# A minibinder interface on a GIY-YIG domain-containing protein

The binder covers a surface of a GIY-YIG domain-containing protein where several β-strands lie beside a helix. Aromatic and aliphatic side chains make up much of this patch, with charged residues around them. All structures and effects on binding described here come from a prediction model, so they are presumably sensible estimates, but none has been measured.

Target sequence: MFYLYILQSESTGRFYVGHTEDLENRLLEHNRGESKSTRNRGPWRPVYSETFQNRADAQRREYEIKSKKSSESIKRIIRHQHKS

Starting sequence of the 90-residue minibinder: SFLNPAGAFLALLRMSLLIKRAREAVREAERRGIPVDPEDLRKIEEIYNFLKRALKLYKEGRPAITEEQHEEAAAILRAIIKKYKEKLAQ

The predicted pose of the binder on its target:
């Protein structure tokens, strides 16, 4: 199972898009395993998630989201998750 | 009132980030010689153990965490973060 997530900086409003296949390692880190991209613009809050059966689909989706040129495009993705 | 899978994932990730922030604030306080309340350390450890259990259930496709559990844990962690951030700012 592969997990894509989007974090939003509480201080700047910028988005970080990442994925993991090892949810335990990501969530239960024994030390300070901050990524370089998130280290300086915290605090971060999670705002979106998707799950995938294989790595290629998760990577393709991450690339697609990262290629968005505006935060408004990312906000549309987040809002779409809330539709029933 | 268990959160659905998308809500549970976001809640578990938020708890993980808050635990990290709480541990960082406490560690910085210790480095500066600011007394750290052992009860704050105990609460952080309890919430971390809860996160481990909830994550196991989530990975099994089972109900992992209620809205109330998430809100309570987050409130405790935010209070700890605020407490030590304020002491560090003095």
């Amino acid at each position: 199972m592969f997990y894509l997530y989007i974090l939003q900086s509480e201080s700047t409003g910028r988005f970080y898009v990442g994925h993991t296949e090892d949810l335990e390692n990501r969530l239960l880190e024994h030390n300070r395993g901050e990524s370089k991209s998130t280290r300086n613009r915290g605090p971060w809050r999670p705002v979106y998630s998707e799950t995938f059966q294989n790595r290629a689909d998760a990577q393709r989706r991450e690339y697609e989201i990262k290629s968005k040129k505006s935060s408004e495009s990312i906000k549309r993705i987040i809002r779409h998750q809330h539709k029933s | 009132s268990f959160l659905n899978p998308a809500g549970a994932f976001l809640a578990l990730l938020r708890m993980s980030l808050l635990i990290k922030r709480a541990r960082e604030a406490v560690r910085e306080a210790e480095r500066r010689g600011i007394p750290v309340d052992p009860e704050d350390l105990r609460k952080i450890e309890e919430i971390y153990n809860f996160l481990k259990r909830a994550l196991k259930l989530y990975k099994e496709g089972r109900p992992a965490i209620t809205e109330e559990q998430h809100e309570e844990a987050a409130a405790i962690l935010r209070a700890i973060i605020k407490k030590y951030k304020e002491k560090l700012a003095q």

Binder helix 1 lies across the target's strands, touching Tyr3, Tyr5 and the stretch from Pro46 to Ser49. Binder helix 2 meets the target's helix and the adjoining loop at Leu23, Glu24, Leu27 and Leu28. Each design carries one mutation and is compared with the parent sequence, meaning the best design up to that point.

## Helix 1 across the sheet and helix

The first design, F9W, has a negative predicted effect on binding. Binder Phe9 sits among target Tyr3, Tyr5, Leu23 and Ser49, bridging sheet and helix. With tryptophan, the binder cannot be placed reliably, perhaps because the larger ring does not fit this space.

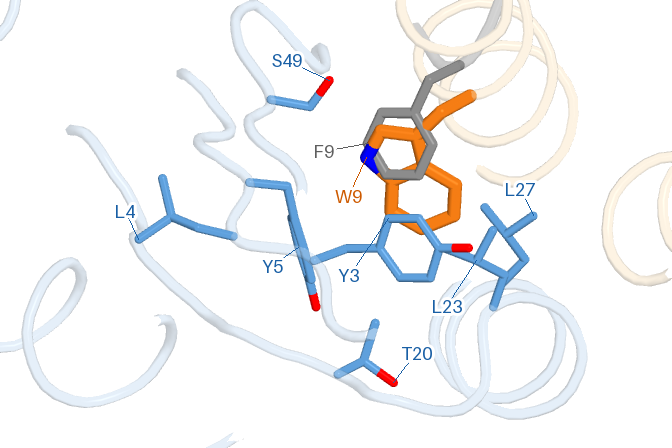
F9W is shown with the old side chain in gray, the new one in orange, and target residues including Tyr3, Tyr5, Leu23 and Ser49 in blue. Dashes in these pictures mark polar contacts in a single prediction; some don't hold up in repeat predictions, and the text doesn't count them.

For L10N, the predicted effect is also negative. Binder Leu10 rests along target Pro46, Val47, Tyr48 and Ser49, and the asparagine variant has no dependable bound structure. A polar amide is probably a poor substitute for leucine's nonpolar cover over this strand.

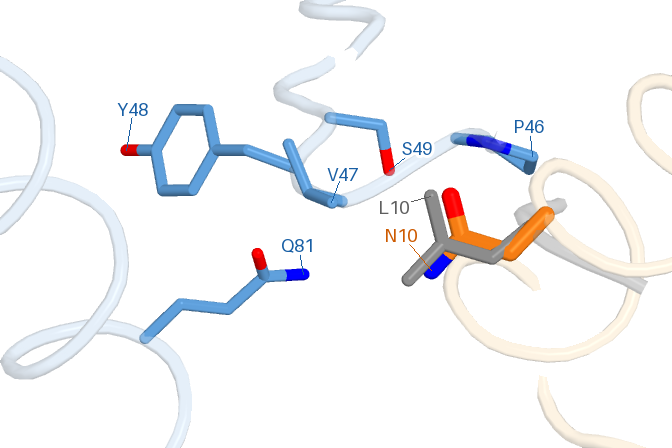
L10N beside the target strand from Pro46 to Ser49.

L10S gives a strongly negative predicted effect. The binding mode is again uncertain, but serine is both short and polar, and plausibly gives up most of leucine's packing.

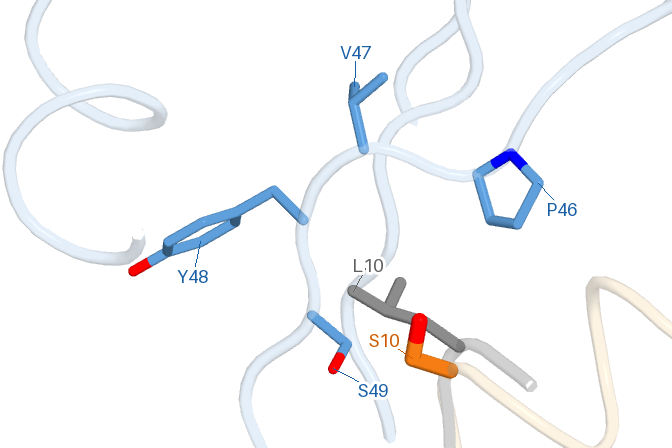
L10S with target Pro46, Val47, Tyr48 and Ser49.

The prediction for L12I is negative. Binder Leu12 only grazes target Leu27, yet the variant yields no trustworthy complex. So light a contact does not explain the result, although β-branched isoleucine generally suits a helix less well than leucine.

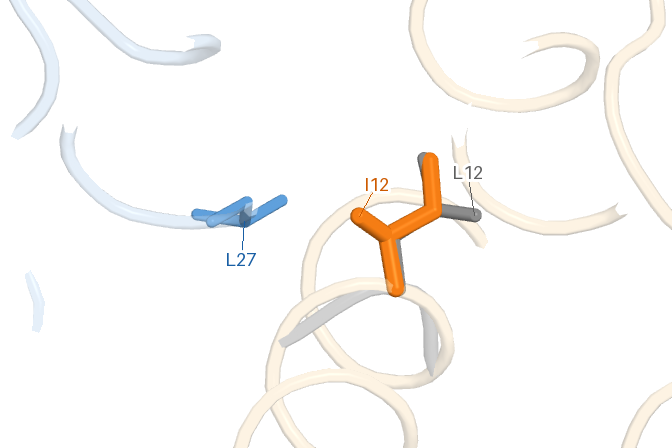
L12I near target Leu27, with the variant overlaid on the parent's pose.

## Helix 2 against the target helix

L55Y is predicted to have a negative effect. Binder Leu55 nestles among target Leu23, Glu24, Leu27 and Leu28, whereas tyrosine leaves the binder's position unresolved. Its bulky ring may be hard to accommodate between the helices.

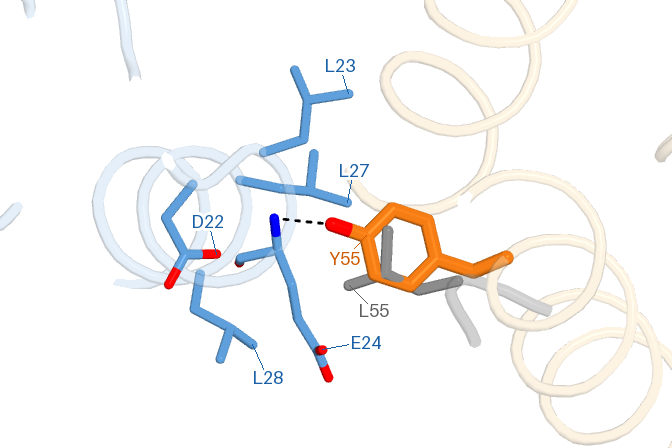
L55Y facing target Leu23, Glu24, Leu27 and Leu28.

Y58L has a positive predicted effect, and this design becomes the parent sequence. Binder Tyr58 touches target Tyr3 and Leu23, and the smaller leucine keeps only Leu23 in this model. Elsewhere, binder Phe9 gains target Thr20, and binder Arg21 forms a salt bridge with target Glu10. Meanwhile, binder Lys52 loses target Leu28, and binder Leu55 and Lys59 lose target Glu24. The smaller side chain may let the binder settle in a way that favors helix 1.

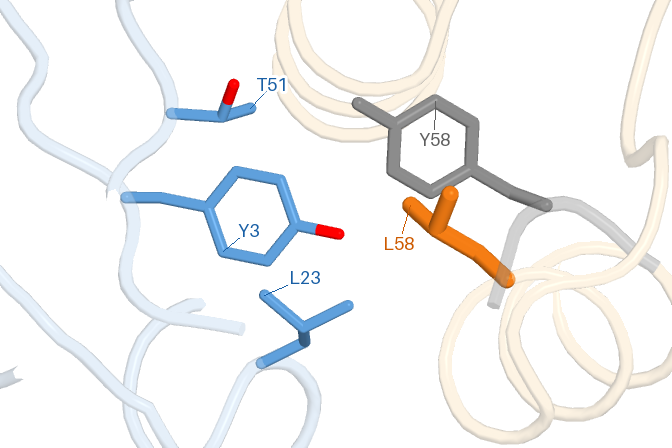
Y58L with target Tyr3, Leu23 and Thr51.

## Around target Pro46 and the charged rim

With L17Y, the predicted effect is positive, and the mutation joins Y58L in the parent sequence. Binder Leu17 touches only target Pro46, while tyrosine extends along Trp44, Arg45 and Pro46 and hydrogen-bonds to target Glu10. A broad ring with a polar tip appears well matched to this partly charged edge. Binder Leu12 also settles against target Leu27, and binder Leu55 and Lys59 recover their contacts with target Glu24.

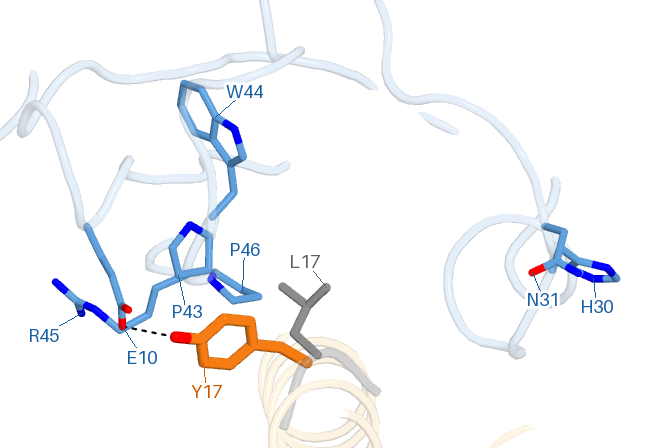
L17Y near target Glu10, Trp44, Arg45 and Pro46.

The predicted effect of L13V is strongly negative. Binder Leu13 reaches between target Tyr5, Leu27 and Pro46, and no reliable complex emerges with valine. The shorter, β-branched side chain probably cannot fill this junction of sheet and helix.

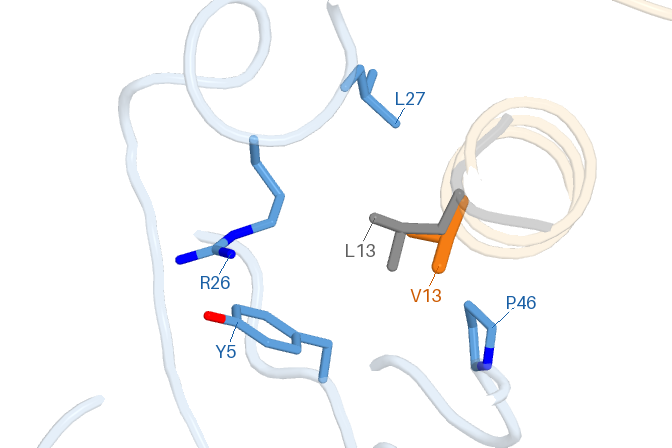
L13V overlaid on the parent's pose, with target Tyr5, Arg26, Leu27 and Pro46.

L10I likewise comes out strongly negative in the prediction. Isoleucine retains target Pro46 and Tyr48 but loses Val47, and binder Leu12 slips from target Leu27. Because leucine and isoleucine are isomers, the result suggests that shape matters here as well as hydrophobicity.

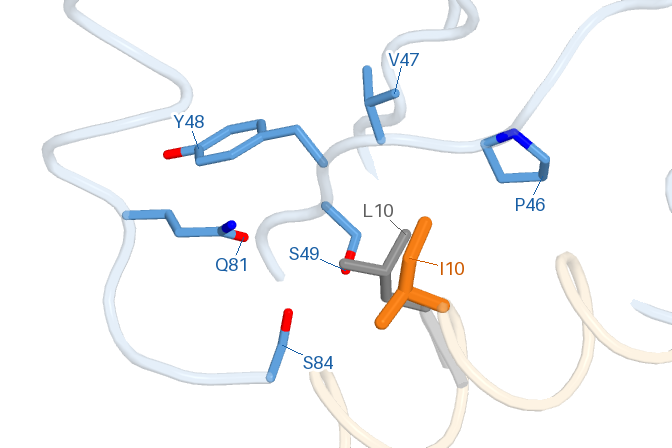
L10I along target Pro46, Val47, Tyr48 and Ser49.

K59Y produces a negative predicted effect. Binder Lys59 forms a salt bridge with target Glu24, whereas tyrosine finds no lasting partner. Binder Phe9 also loses target Thr20, and binder Leu12 loses target Leu27, so the cost may extend beyond the missing charge pair.

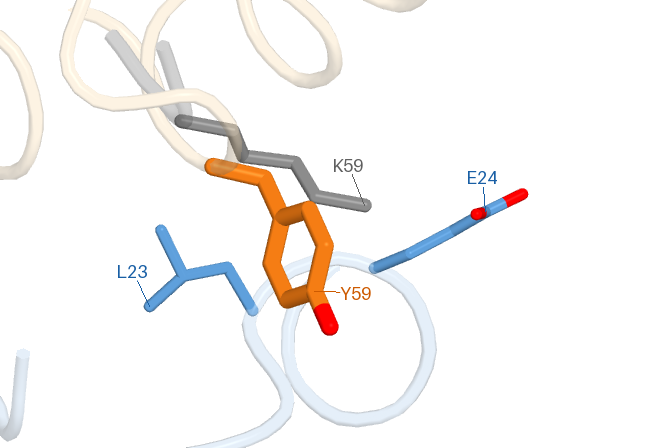
K59Y beside target Leu23 and Glu24.

For Y17D, the computed effect is negative. Aspartate merely brushes target His30, Trp44 and Pro46, giving up tyrosine's packing and its hydrogen bond to target Glu10, whose charge may now repel it. Contacts from binder Phe9 to target Thr20 and from binder Arg21 to target Pro43 disappear too.

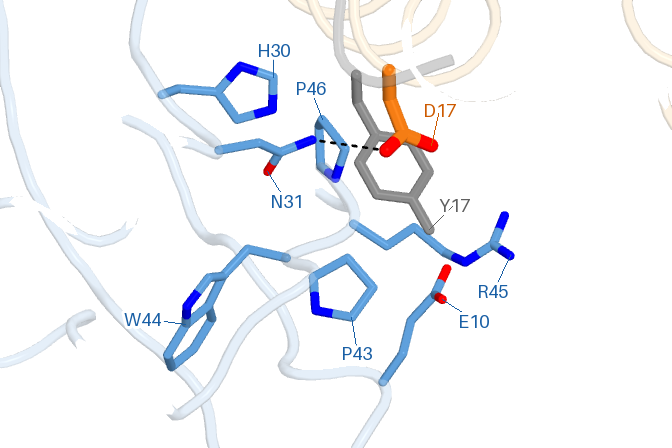
Y17D with target Glu10, His30, Trp44, Arg45 and Pro46.

L13E has a negative predicted effect. Glutamate keeps target Leu27 and Pro46 and forms a salt bridge with target Arg26, but loses Tyr5. Binder Phe9 gains target Arg26, while binder Arg14 comes near the like charge of target Arg45. The salt bridge apparently does not repay placing a charge in a largely nonpolar site, though glutamate's reach may explain why it costs less than valine.

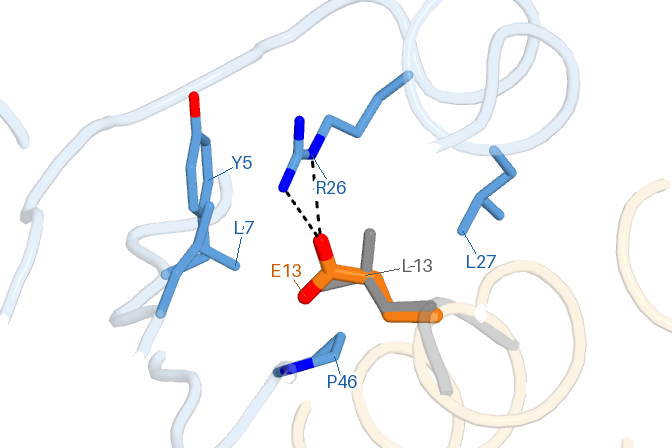
L13E among target Tyr5, Leu7, Arg26, Leu27 and Pro46.

A negative effect is also predicted for L10M. Methionine touches target Pro46, Val47 and Tyr48, just as leucine does. However, binder Ala6 loses its backbone hydrogen bond to target Ser49 and its contact with Glu50, and binder Phe9 loses target Thr20. The longer side chain may shift the preceding helical turn.

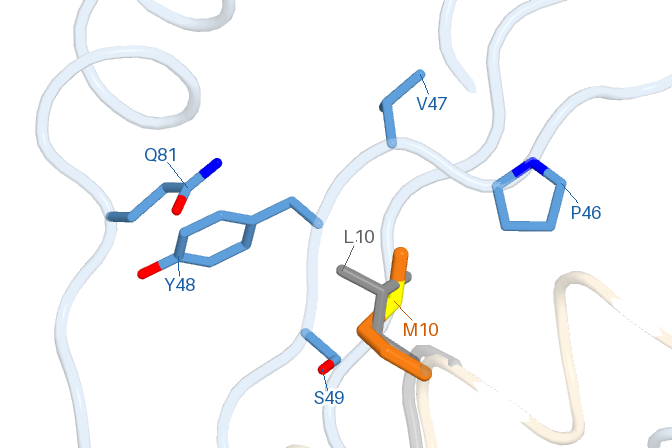
L10M against the target strand from Pro46 to Ser49.

## The helix contact and the strand flank

L55T has a positive predicted effect and is carried into the parent sequence. Threonine keeps leucine's contacts with target Leu23, Glu24 and Leu27 but no longer reaches Leu28, and binder Arg14 approaches the similarly charged target Arg45. These changes do not readily explain the gain. Taken with L55Y, the result suggests that less bulk suits this position.

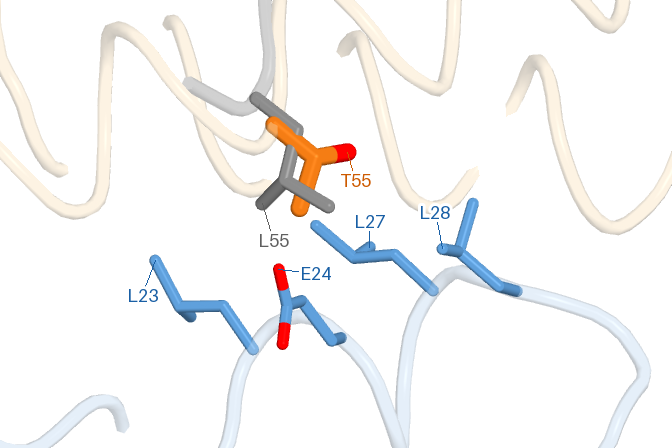
L55T facing target Leu23, Glu24, Leu27 and Leu28.

Against this parent sequence, the predicted effect of L10G is negative. Leucine's packing on target Pro46, Val47 and Tyr48 gives way to a faint contact with Ser49. Binder Ala6 gains target Thr51, while binder Arg14 moves away from target Arg45 and loses its hydrogen bond to the Pro46 backbone. An uncovered strand and a more flexible helix could both contribute.

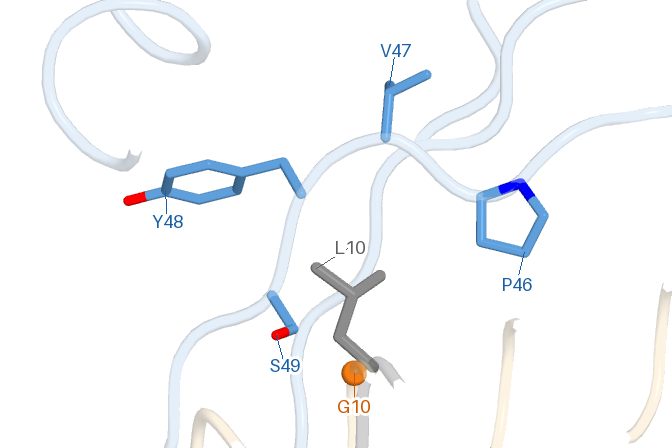
L10G with target Pro46, Val47, Tyr48 and Ser49.

For L10D, the prediction is strongly negative. Aspartate exchanges leucine's packing for a hydrogen bond to target Ser49 and a salt bridge with target Lys83. Binder Ala6 loses its backbone hydrogen bond to Ser49, and binder Phe9 and Leu58 lose the contacts they make in the parent with target Leu27 and Tyr3, respectively. The new polar pairs seem unable to offset these losses.

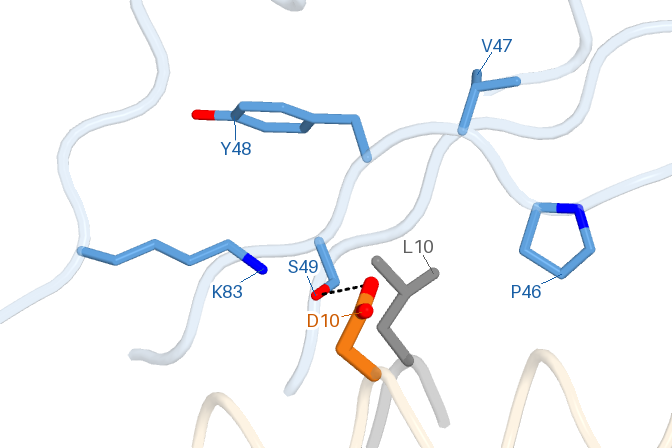
L10D near target Pro46 to Ser49 and Lys83.

Y17D, now in the parent sequence carrying Thr55, again has a negative predicted effect. Tyrosine's hydrogen bond and packing are replaced by a marginal contact with target Trp44, and binder Ala6 and Phe9 lose their interactions with target Ser49. Agreement between the two backgrounds supports a real preference for tyrosine over aspartate within the model.

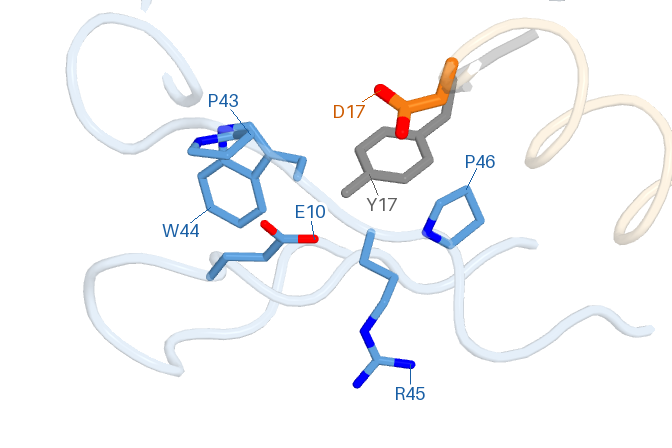
Y17D with target Glu10, Pro43, Trp44, Arg45 and Pro46.

## The whole interface

The best design combines Y58L, L17Y and L55T, and the predicted effect relative to the starting sequence is strongly positive. Its interface is modelled with confidence.

Final sequence: SFLNPAGAFLALLRMSYLIKRAREAVREAERRGIPVDPEDLRKIEEIYNFLKRATKLLKEGRPAITEEQHEEAAAILRAIIKKYKEKLAQ

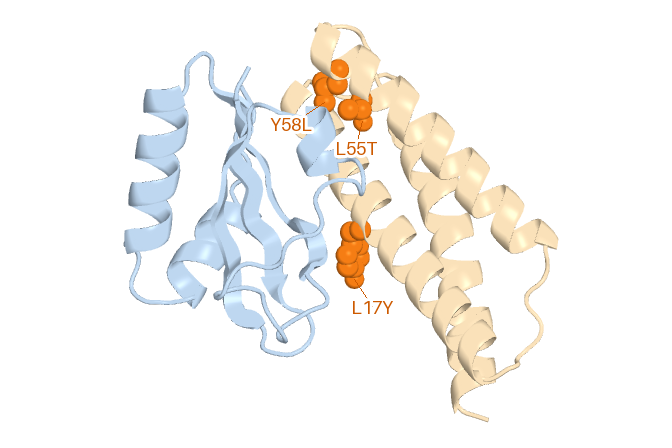
The final complex, with the target in pale blue, the binder in pale orange, and the side chains changed by L17Y, L55T and Y58L as orange spheres.

The predictions favor a closely fitted nonpolar core on binder helix 1. Phe9 and Leu13 span the target's sheet and helix, and Leu10 covers the target strand from Pro46 to Tyr48. Leucine outperforms every replacement tried at positions 10 and 13, and it is also preferred to isoleucine at 12.

At the rim, the predictions favor an aromatic side chain with a hydrogen-bonding tip at binder position 17, lying along target Trp44 to Pro46 and reaching Glu10. Binder Arg21, Arg23 and Lys59 pair with target Glu10, Glu29 and Glu24, respectively, although only Lys59 is tested by mutation. On helix 2, modestly sized side chains fare best, with threonine at 55 and leucine at 58.

The changes to avoid, on these predictions, are larger aromatic rings at binder positions 9 and 55, β-branching at 10, 12 and 13, and aspartate at 17. Trading core packing for a charge at 10 or 13 is also disfavored, even when that charge finds a salt-bridge partner.